# Interface edits in a minibinder against an FeS cluster biogenesis domain-containing protein

On its target, an FeS cluster biogenesis domain-containing protein, the 90-residue minibinder covered a helical patch of tryptophan, valine and tyrosine bordered by charged loop residues.

Target sequence: MKLTFTDTAVEALKKRDMTQSLSLFYYTDSDCGCPSSGIFALRSHDDSDAIYDATIETNIGDIIAQKWALVYLDTDNVIDYKESQGTFILKSERGYLNMNLPVEDKRKVH

Starting binder sequence: SFFARQPGISRRTQRYFEELLERLLYKMEKLSEEELDELFETIVDHLLPKESPRNLIAFLRMSRQAARRFPKFRKYYRIFRRRLREHLAQ

This is the structural model for those sequences.
Amino acid sequence: MKLTFTDTAVEALKKRDMTQSLSLFYYTDSDCGCPSSGIFALRSHDDSDAIYDATIETNIGDIIAQKWALVYLDTDNVIDYKESQGTFILKSERGYLNMNLPVEDKRKVH
Amino acid sequence: SFFARQPGISRRTQRYFEELLERLLYKMEKLSEEELDELFETIVDHLLPKESPRNLIAFLRMSRQAARRFPKFRKYYRIFRRRLREHLAQ
């Protein structure tokens, strides 16, 4: 399994100062009485969390992820940036996984 | 849809479980048995503490539907059934 950031995605992340300490988080929302069908989010953290028990190799360094949620990824995954919409996309050899990938800054504010 | 609609669970929960099982069935063609065993155990470890008994029973029924159609999945249906029985006995 591999995750590749396109050049446009890397540039968009640089503008946000979000090229380091990245995690891929899979949302499930049990607060509504059901898990959501779930989406991934790309996160930047100051701290790790025990839920991140897997590592994904990328062209910009390793990122951490939830091992169980890797079932929702494919062999060759890509994060791209759509400049026209100002949004990130997660896709794979099978098609789009998230047409609008949230990119979340979870770093502590000082 | 391949999976029968499960009574007593939400449509969002049904879609979540459908996607999870469809992804597992796809991974069976790509992963070794050892890799798939490890992946499945992490999924079960995630589901048991997070899902209601009603949702877990629905997932068991849907897993049985997958096992009827895909014999290789029968092992994983039996693993989940055993783990769920132990979980509910606590």

All structures were computed, and binding changes reflect a prediction model's assessment of each interface, not measurements.

From the binder's first helix, Y16 lay against target T28 and W68, while E19, L20, R23, L24 and K27 covered target V71 and Y72. From the second helix, L39, T42, I43 and H46 met target K67, W68 and V71. Each trial edited the current lead, the best design to that point, and was compared with it.

## Trial 1: R to G at position 23, E to M at position 51

For R to G at position 23 with E to M at position 51, predicted binding was much lower. Binder R23 had rested on target V71 and Y72 and formed a salt bridge with D74, whereas binder E51, in a loop, had no steady contact. The variant could not be placed reliably. Glycine removes the side chain and destabilizes helices, making it the likelier cause, though the edits were not separated.

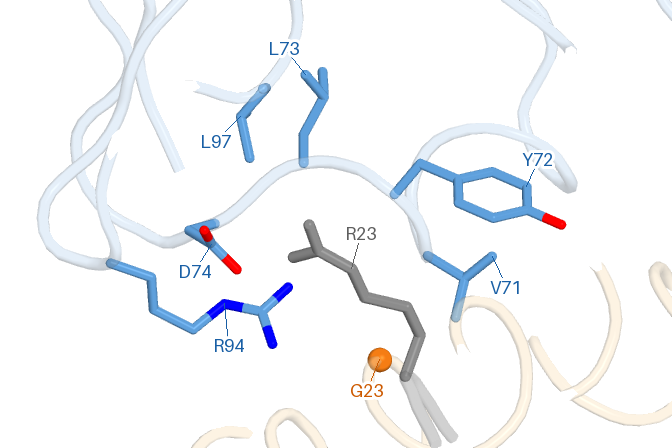
R to G at position 23 (old side chain gray, new orange), with target V71, Y72, D74 and R94 in blue. Throughout, dashed lines are the polar contacts of just the one model drawn; the description keeps to bonds found in a majority of the models.

## Trial 2: I to L at position 43

When I to L at position 43 was introduced, binding was predicted to weaken. Binder I43 had packed against target W68 and V71, and with leucine the binding orientation became uncertain. The two residues are similarly hydrophobic, so branching probably mattered. The starting design remained the current lead.

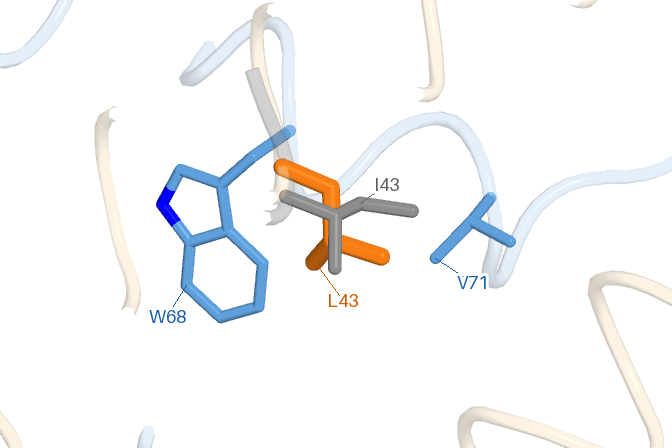
I to L at position 43, beside target W68 and V71.

## Trial 3: E to R at position 19

The predicted outcome for E to R at position 19 was a large gain in binding. Glutamate had only leaned on target Y72. Arginine kept that contact and added hydrogen bonds to target Y26 and the backbone of G38, plausibly through its longer reach and multiple donors. Binder R23 also gained hydrogen bonds to the backbone of target V71 and L73. This variant became the current lead.

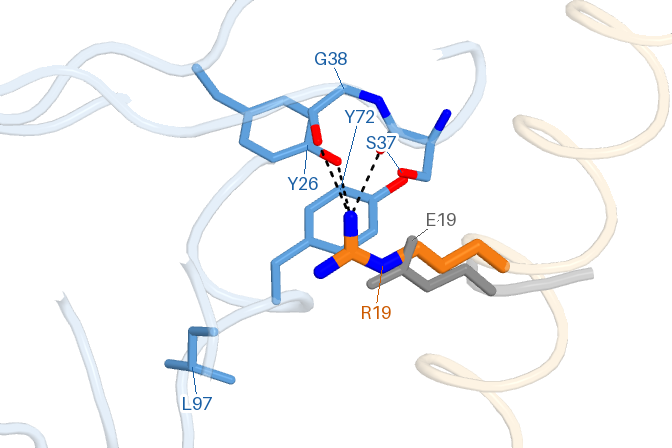
E to R at position 19, with target Y26, G38 and Y72.

## Trial 4: L to F at positions 20 and 24

With L to F at positions 20 and 24, modelled affinity fell sharply. Binder L20 had contacted target Y72, and L24 target V71. No dependable complex emerged, perhaps because one or both rings crowded the patch. Neither edit was kept.

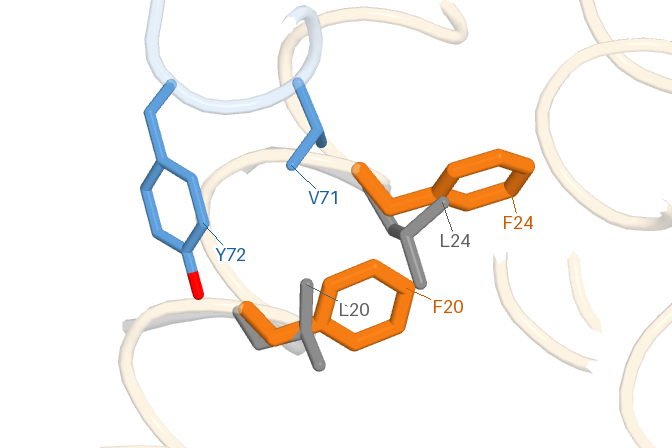
L to F at positions 20 and 24, near target V71 and Y72.

## Trial 5: R to K at position 23, E to W at position 38

For R to K at position 23 with E to W at position 38, computed binding was far lower. Binder R23 had bonded to target D74 and two backbone sites, and binder E38 had formed a salt bridge with target K67. The new contacts were unresolved. Lysine offers fewer hydrogen bonds than arginine and tryptophan lacks glutamate's charge, so either could have contributed. Both were dropped.

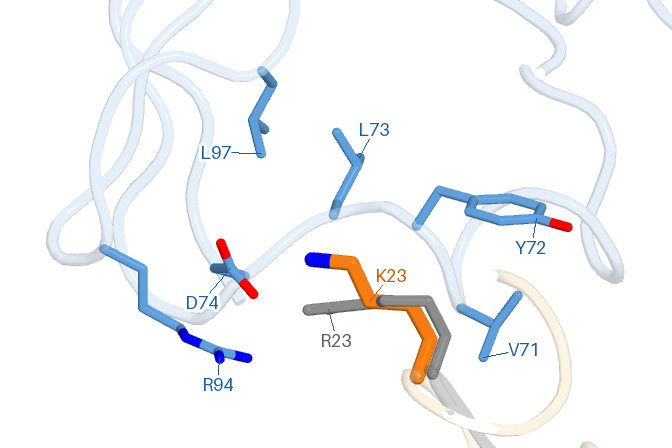
R to K at position 23, with target V71, L73 and D74.

## Trial 6: R to E at position 11, Y to Q at position 26

Introducing R to E at position 11 and Y to Q at position 26 greatly weakened predicted binding. Position 11 had no steady target contact before or after. Binder Y26 had packed against target R94, which glutamine only grazed, and binder R19 lost its packing with target Y72. Removing a flat ring from beside arginine may have hurt, although the charge reversal could also have mattered. The current lead was unchanged.

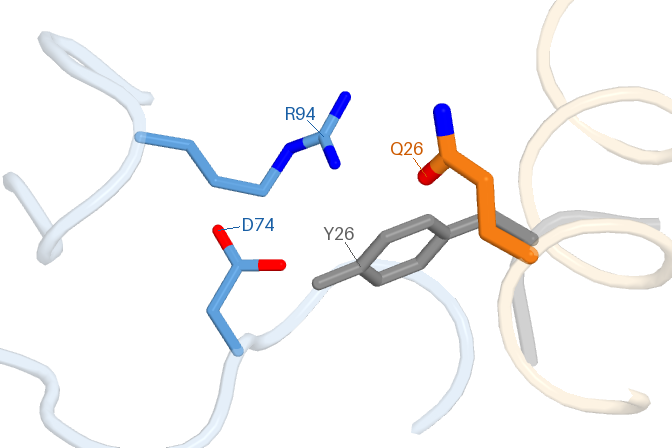
Y to Q at binder position 26, near target D74 and R94.

## Trial 7: R to E at position 19, R to Q at position 23

Against the current lead, R to E at position 19 with R to Q at position 23 gave a large loss in predicted binding. E19 exchanged arginine's contacts for a hydrogen bond to target S37. Q23 still covered target V71 and Y72 and hydrogen-bonded to R94, but lost the backbone bonds and the D74 salt bridge. Binder K27 paired with D74 instead, apparently without compensating, and both arginines were retained.

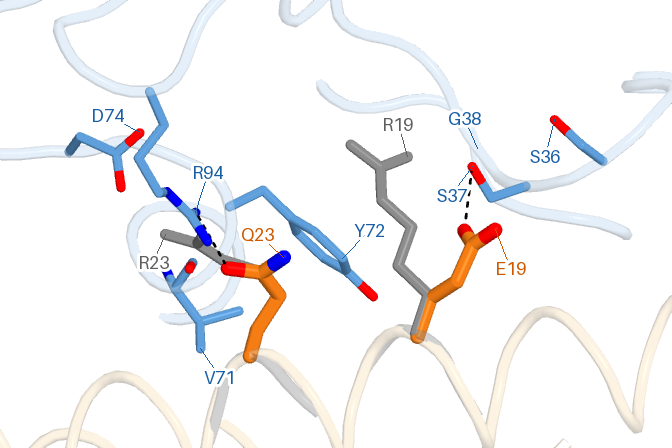
R to E at position 19 and R to Q at position 23, with target S37, Y72, D74 and R94.

## Trial 8: Y to F at position 26

With Y to F at position 26, expected affinity fell. Phenylalanine still lay against target R94, but binder R19 lost its hydrogen bond to the target's own Y26. The binder's hydroxyl therefore seemed useful, although its direct contacts did not show why. Tyrosine stayed.

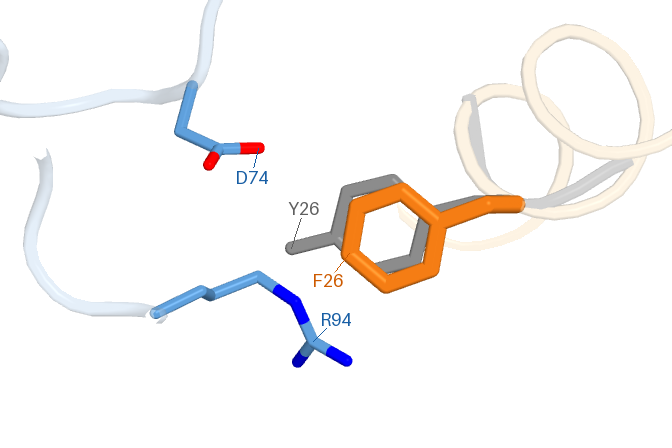
Y to F at binder position 26, beside target D74 and R94.

## Trial 9: Y to F at position 16, R to K at position 61

For Y to F at position 16 with R to K at position 61, predicted binding was higher. F16 met target T28 and W68 as tyrosine had, and position 61, in the third helix, had no steady contact either way. A less polar ring may suit this site, but the contacts did not explain the gain or assign it to either edit. Both were carried forward.

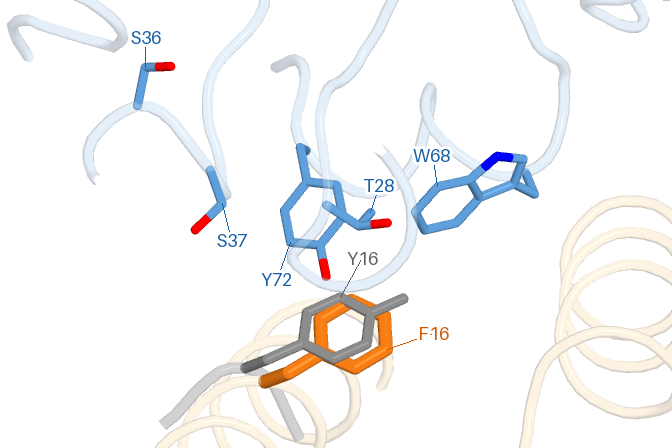
Y to F at position 16, with target T28, W68 and Y72.

## Trial 10: R to I at position 23, Y to W at position 26

When R to I at position 23 and Y to W at position 26 were introduced, modelled binding weakened greatly. The variant had no trustworthy placement. Isoleucine cannot reproduce arginine's bonds to target D74 and the nearby backbone, and tryptophan may have fitted poorly where tyrosine met target R94. Neither edit was adopted.

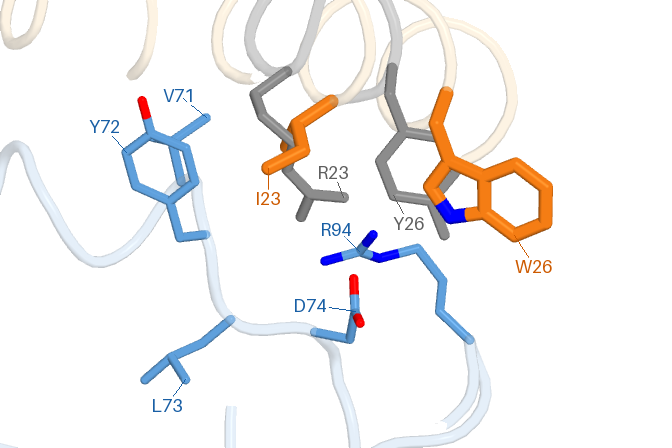
R to I at position 23 and Y to W at position 26, with target V71, D74 and R94.

## Trial 11: K to I at position 27, E to K at position 38

The computed binding outcome for K to I at position 27 with E to K at position 38 was a large loss. Binder K27 had touched target V71 and hydrogen-bonded to the L73 backbone, while binder E38 had paired with target K67. The new arrangement was uncertain, but isoleucine's side chain cannot donate that bond, and lysine might repel K67. The current lead stood.

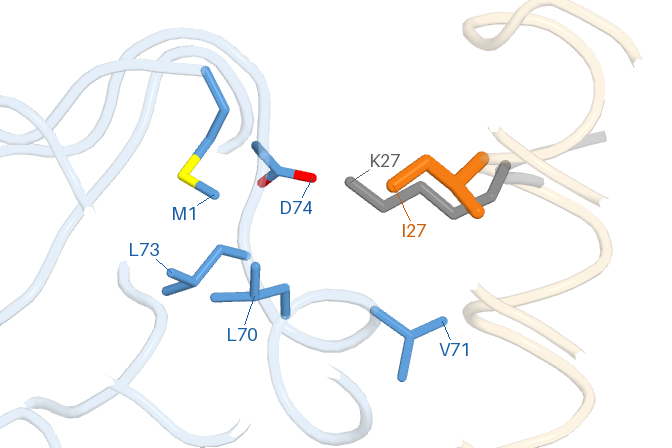
K to I at position 27, near target V71, L73 and D74.

## Trial 12: R to L at position 12, R to D at position 23

With R to L at position 12 and R to D at position 23, predicted affinity fell steeply. Binder R12 had formed a salt bridge with target D29 and hydrogen bonds to S37 and the C34 backbone; leucine made no lasting contact. D23 stayed against target V71 and Y72 and paired with R94, but gave up D74 and the backbone bonds. New bonds from binder K27 to target D74 and the V71 backbone apparently fell short, and the pair was discarded.

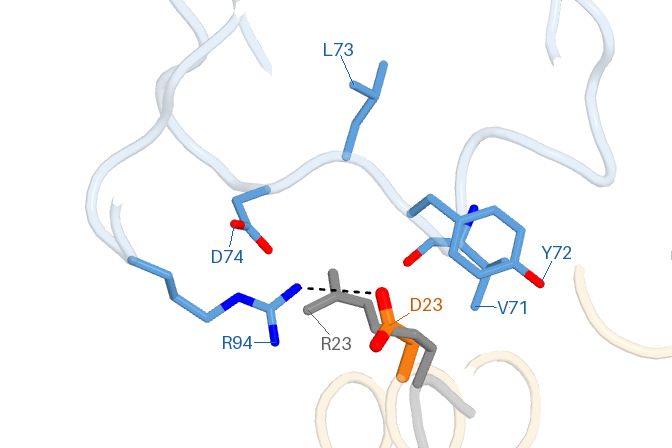
R to D at position 23, with target V71, Y72, D74 and R94.

## Trial 13: R to W at position 23, K to M at position 27

For R to W at position 23 with K to M at position 27, expected binding was much lower. Both original residues had hydrogen-bonded to the backbone of target L73. No reliable binding mode emerged, possibly because hydrophobic replacements suited the polar edge around target D74 poorly. Neither was kept.

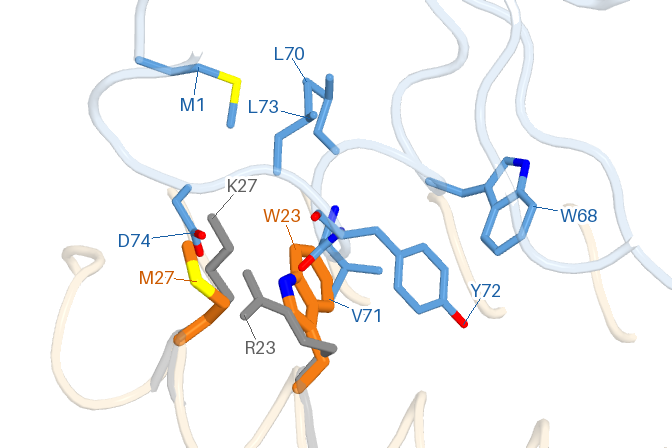
R to W at position 23 and K to M at position 27, overlaid on the earlier design's pose, with target V71, L73 and D74.

## Trial 14: F to I at position 16, L to F at position 20

Introducing F to I at position 16 and L to F at position 20 weakened computed binding. Binder F16 had packed against target T28 and W68, whereas isoleucine merely brushed S37. Position 20 went from light contact with target V71 and Y72 to grazing Y72 alone.

Elsewhere, binder E22 gained a salt bridge to target R94, and binder Y26 and K27 gained hydrogen bonds to target E93 and the L70 backbone, respectively. Binder L24 left target V71, and binder K50 lost its salt bridge to target D31. These changes suggested a shifted, less favorable fit, and the current lead was retained.

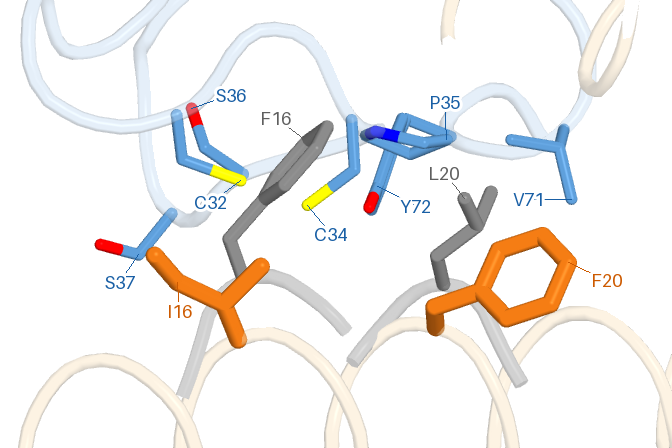
F to I at position 16 and L to F at position 20, with target S37, V71 and Y72.

## Trial 15: R to E at position 23

Relative to the current lead, R to E at position 23 brought a loss in predicted binding. Glutamate kept the packing against target V71 and Y72 and formed a salt bridge with R94, but lost the backbone bonds and put negative charge near D74. Binder K27 gained bonds to target D74 and the V71 backbone while approaching the like-charged R94. Arginine stayed, its bonds seemingly outweighing any repulsion from R94.

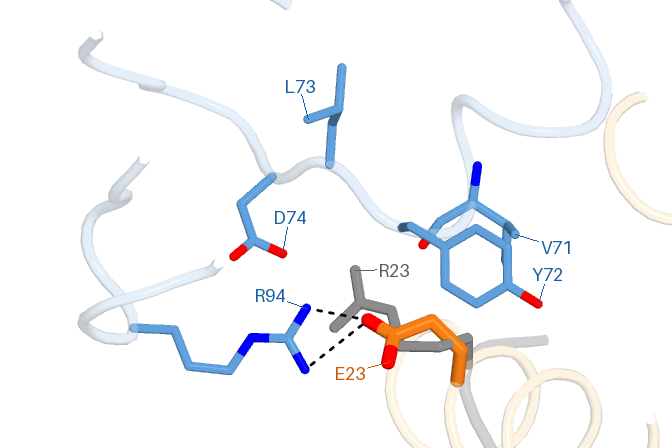
R to E at position 23, with target V71, L73, D74 and R94.

## Trial 16: L to F at position 20

With L to F at position 20 alone, modelled affinity dropped sharply. Leucine had only skimmed target V71 and Y72, yet the variant could not be positioned with confidence and was set aside. Crowding was plausible, though it may depend on neighboring residues, since the same edit had cost less alongside isoleucine at position 16.

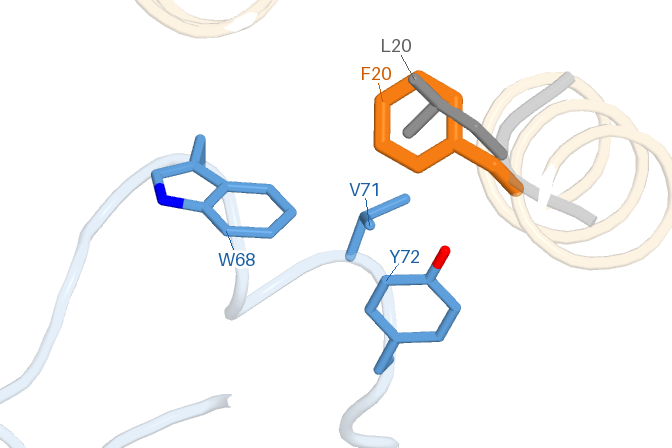
L to F at position 20, near target W68, V71 and Y72.

## Trial 17: T to A at position 42, P to R at position 49

For T to A at position 42 with P to R at position 49, predicted binding was higher. Alanine preserved threonine's packing against target K67 and W68, position 49 had no steady contact in either form, and binder E38 lost its salt bridge to K67. The contacts thus offered no clear explanation, although both new residues favor helices and may have steadied the second one. This variant became the current lead.

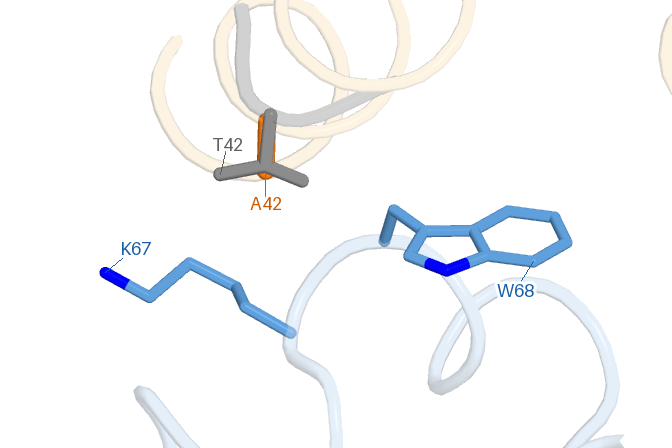
T to A at position 42, beside target K67 and W68.

## The resulting design and the target's preferences

The best design combined E to R at position 19, Y to F at position 16, R to K at position 61, T to A at position 42 and P to R at position 49. Its interface was modelled confidently, and its predicted binding far exceeded that of the start.

Final binder sequence: SFFARQPGISRRTQRFFERLLERLLYKMEKLSEEELDELFEAIVDHLLRKESPRNLIAFLKMSRQAARRFPKFRKYYRIFRRRLREHLAQ

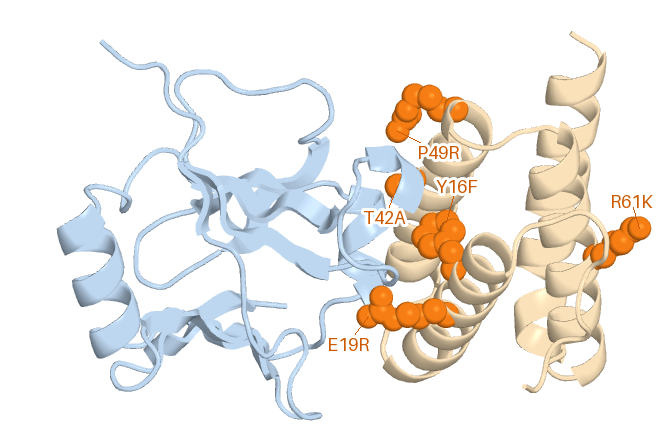
The whole complex, with the target pale blue, the binder pale orange and side chains differing from the start as orange spheres.

The predictions favored closely fitted, largely hydrophobic cover over target W68 and V71, supplied by binder F16, L24, L39, A42 and I43, with H46 hydrogen-bonding to W68. The best designs kept an aromatic ring at position 16, leucine at 20 and isoleucine at 43, and alanine sufficed at 42.

Around that core, they favored long, positively charged hydrogen-bond donors: binder R19 toward target Y26 and Y72, and binder R23 toward target D74 and the V71 and L73 backbone. Single edits supported both arginines, as well as tyrosine at binder position 26 against target R94. Binder K27 at the target's L73 backbone and R12 at target D29 also appeared useful, but were tested only in paired edits.

The predictions disfavored phenylalanine at binder position 20 or 26, leucine at 43, glutamate at 19 and every variant that replaced R23, even those that gained a salt bridge to target R94.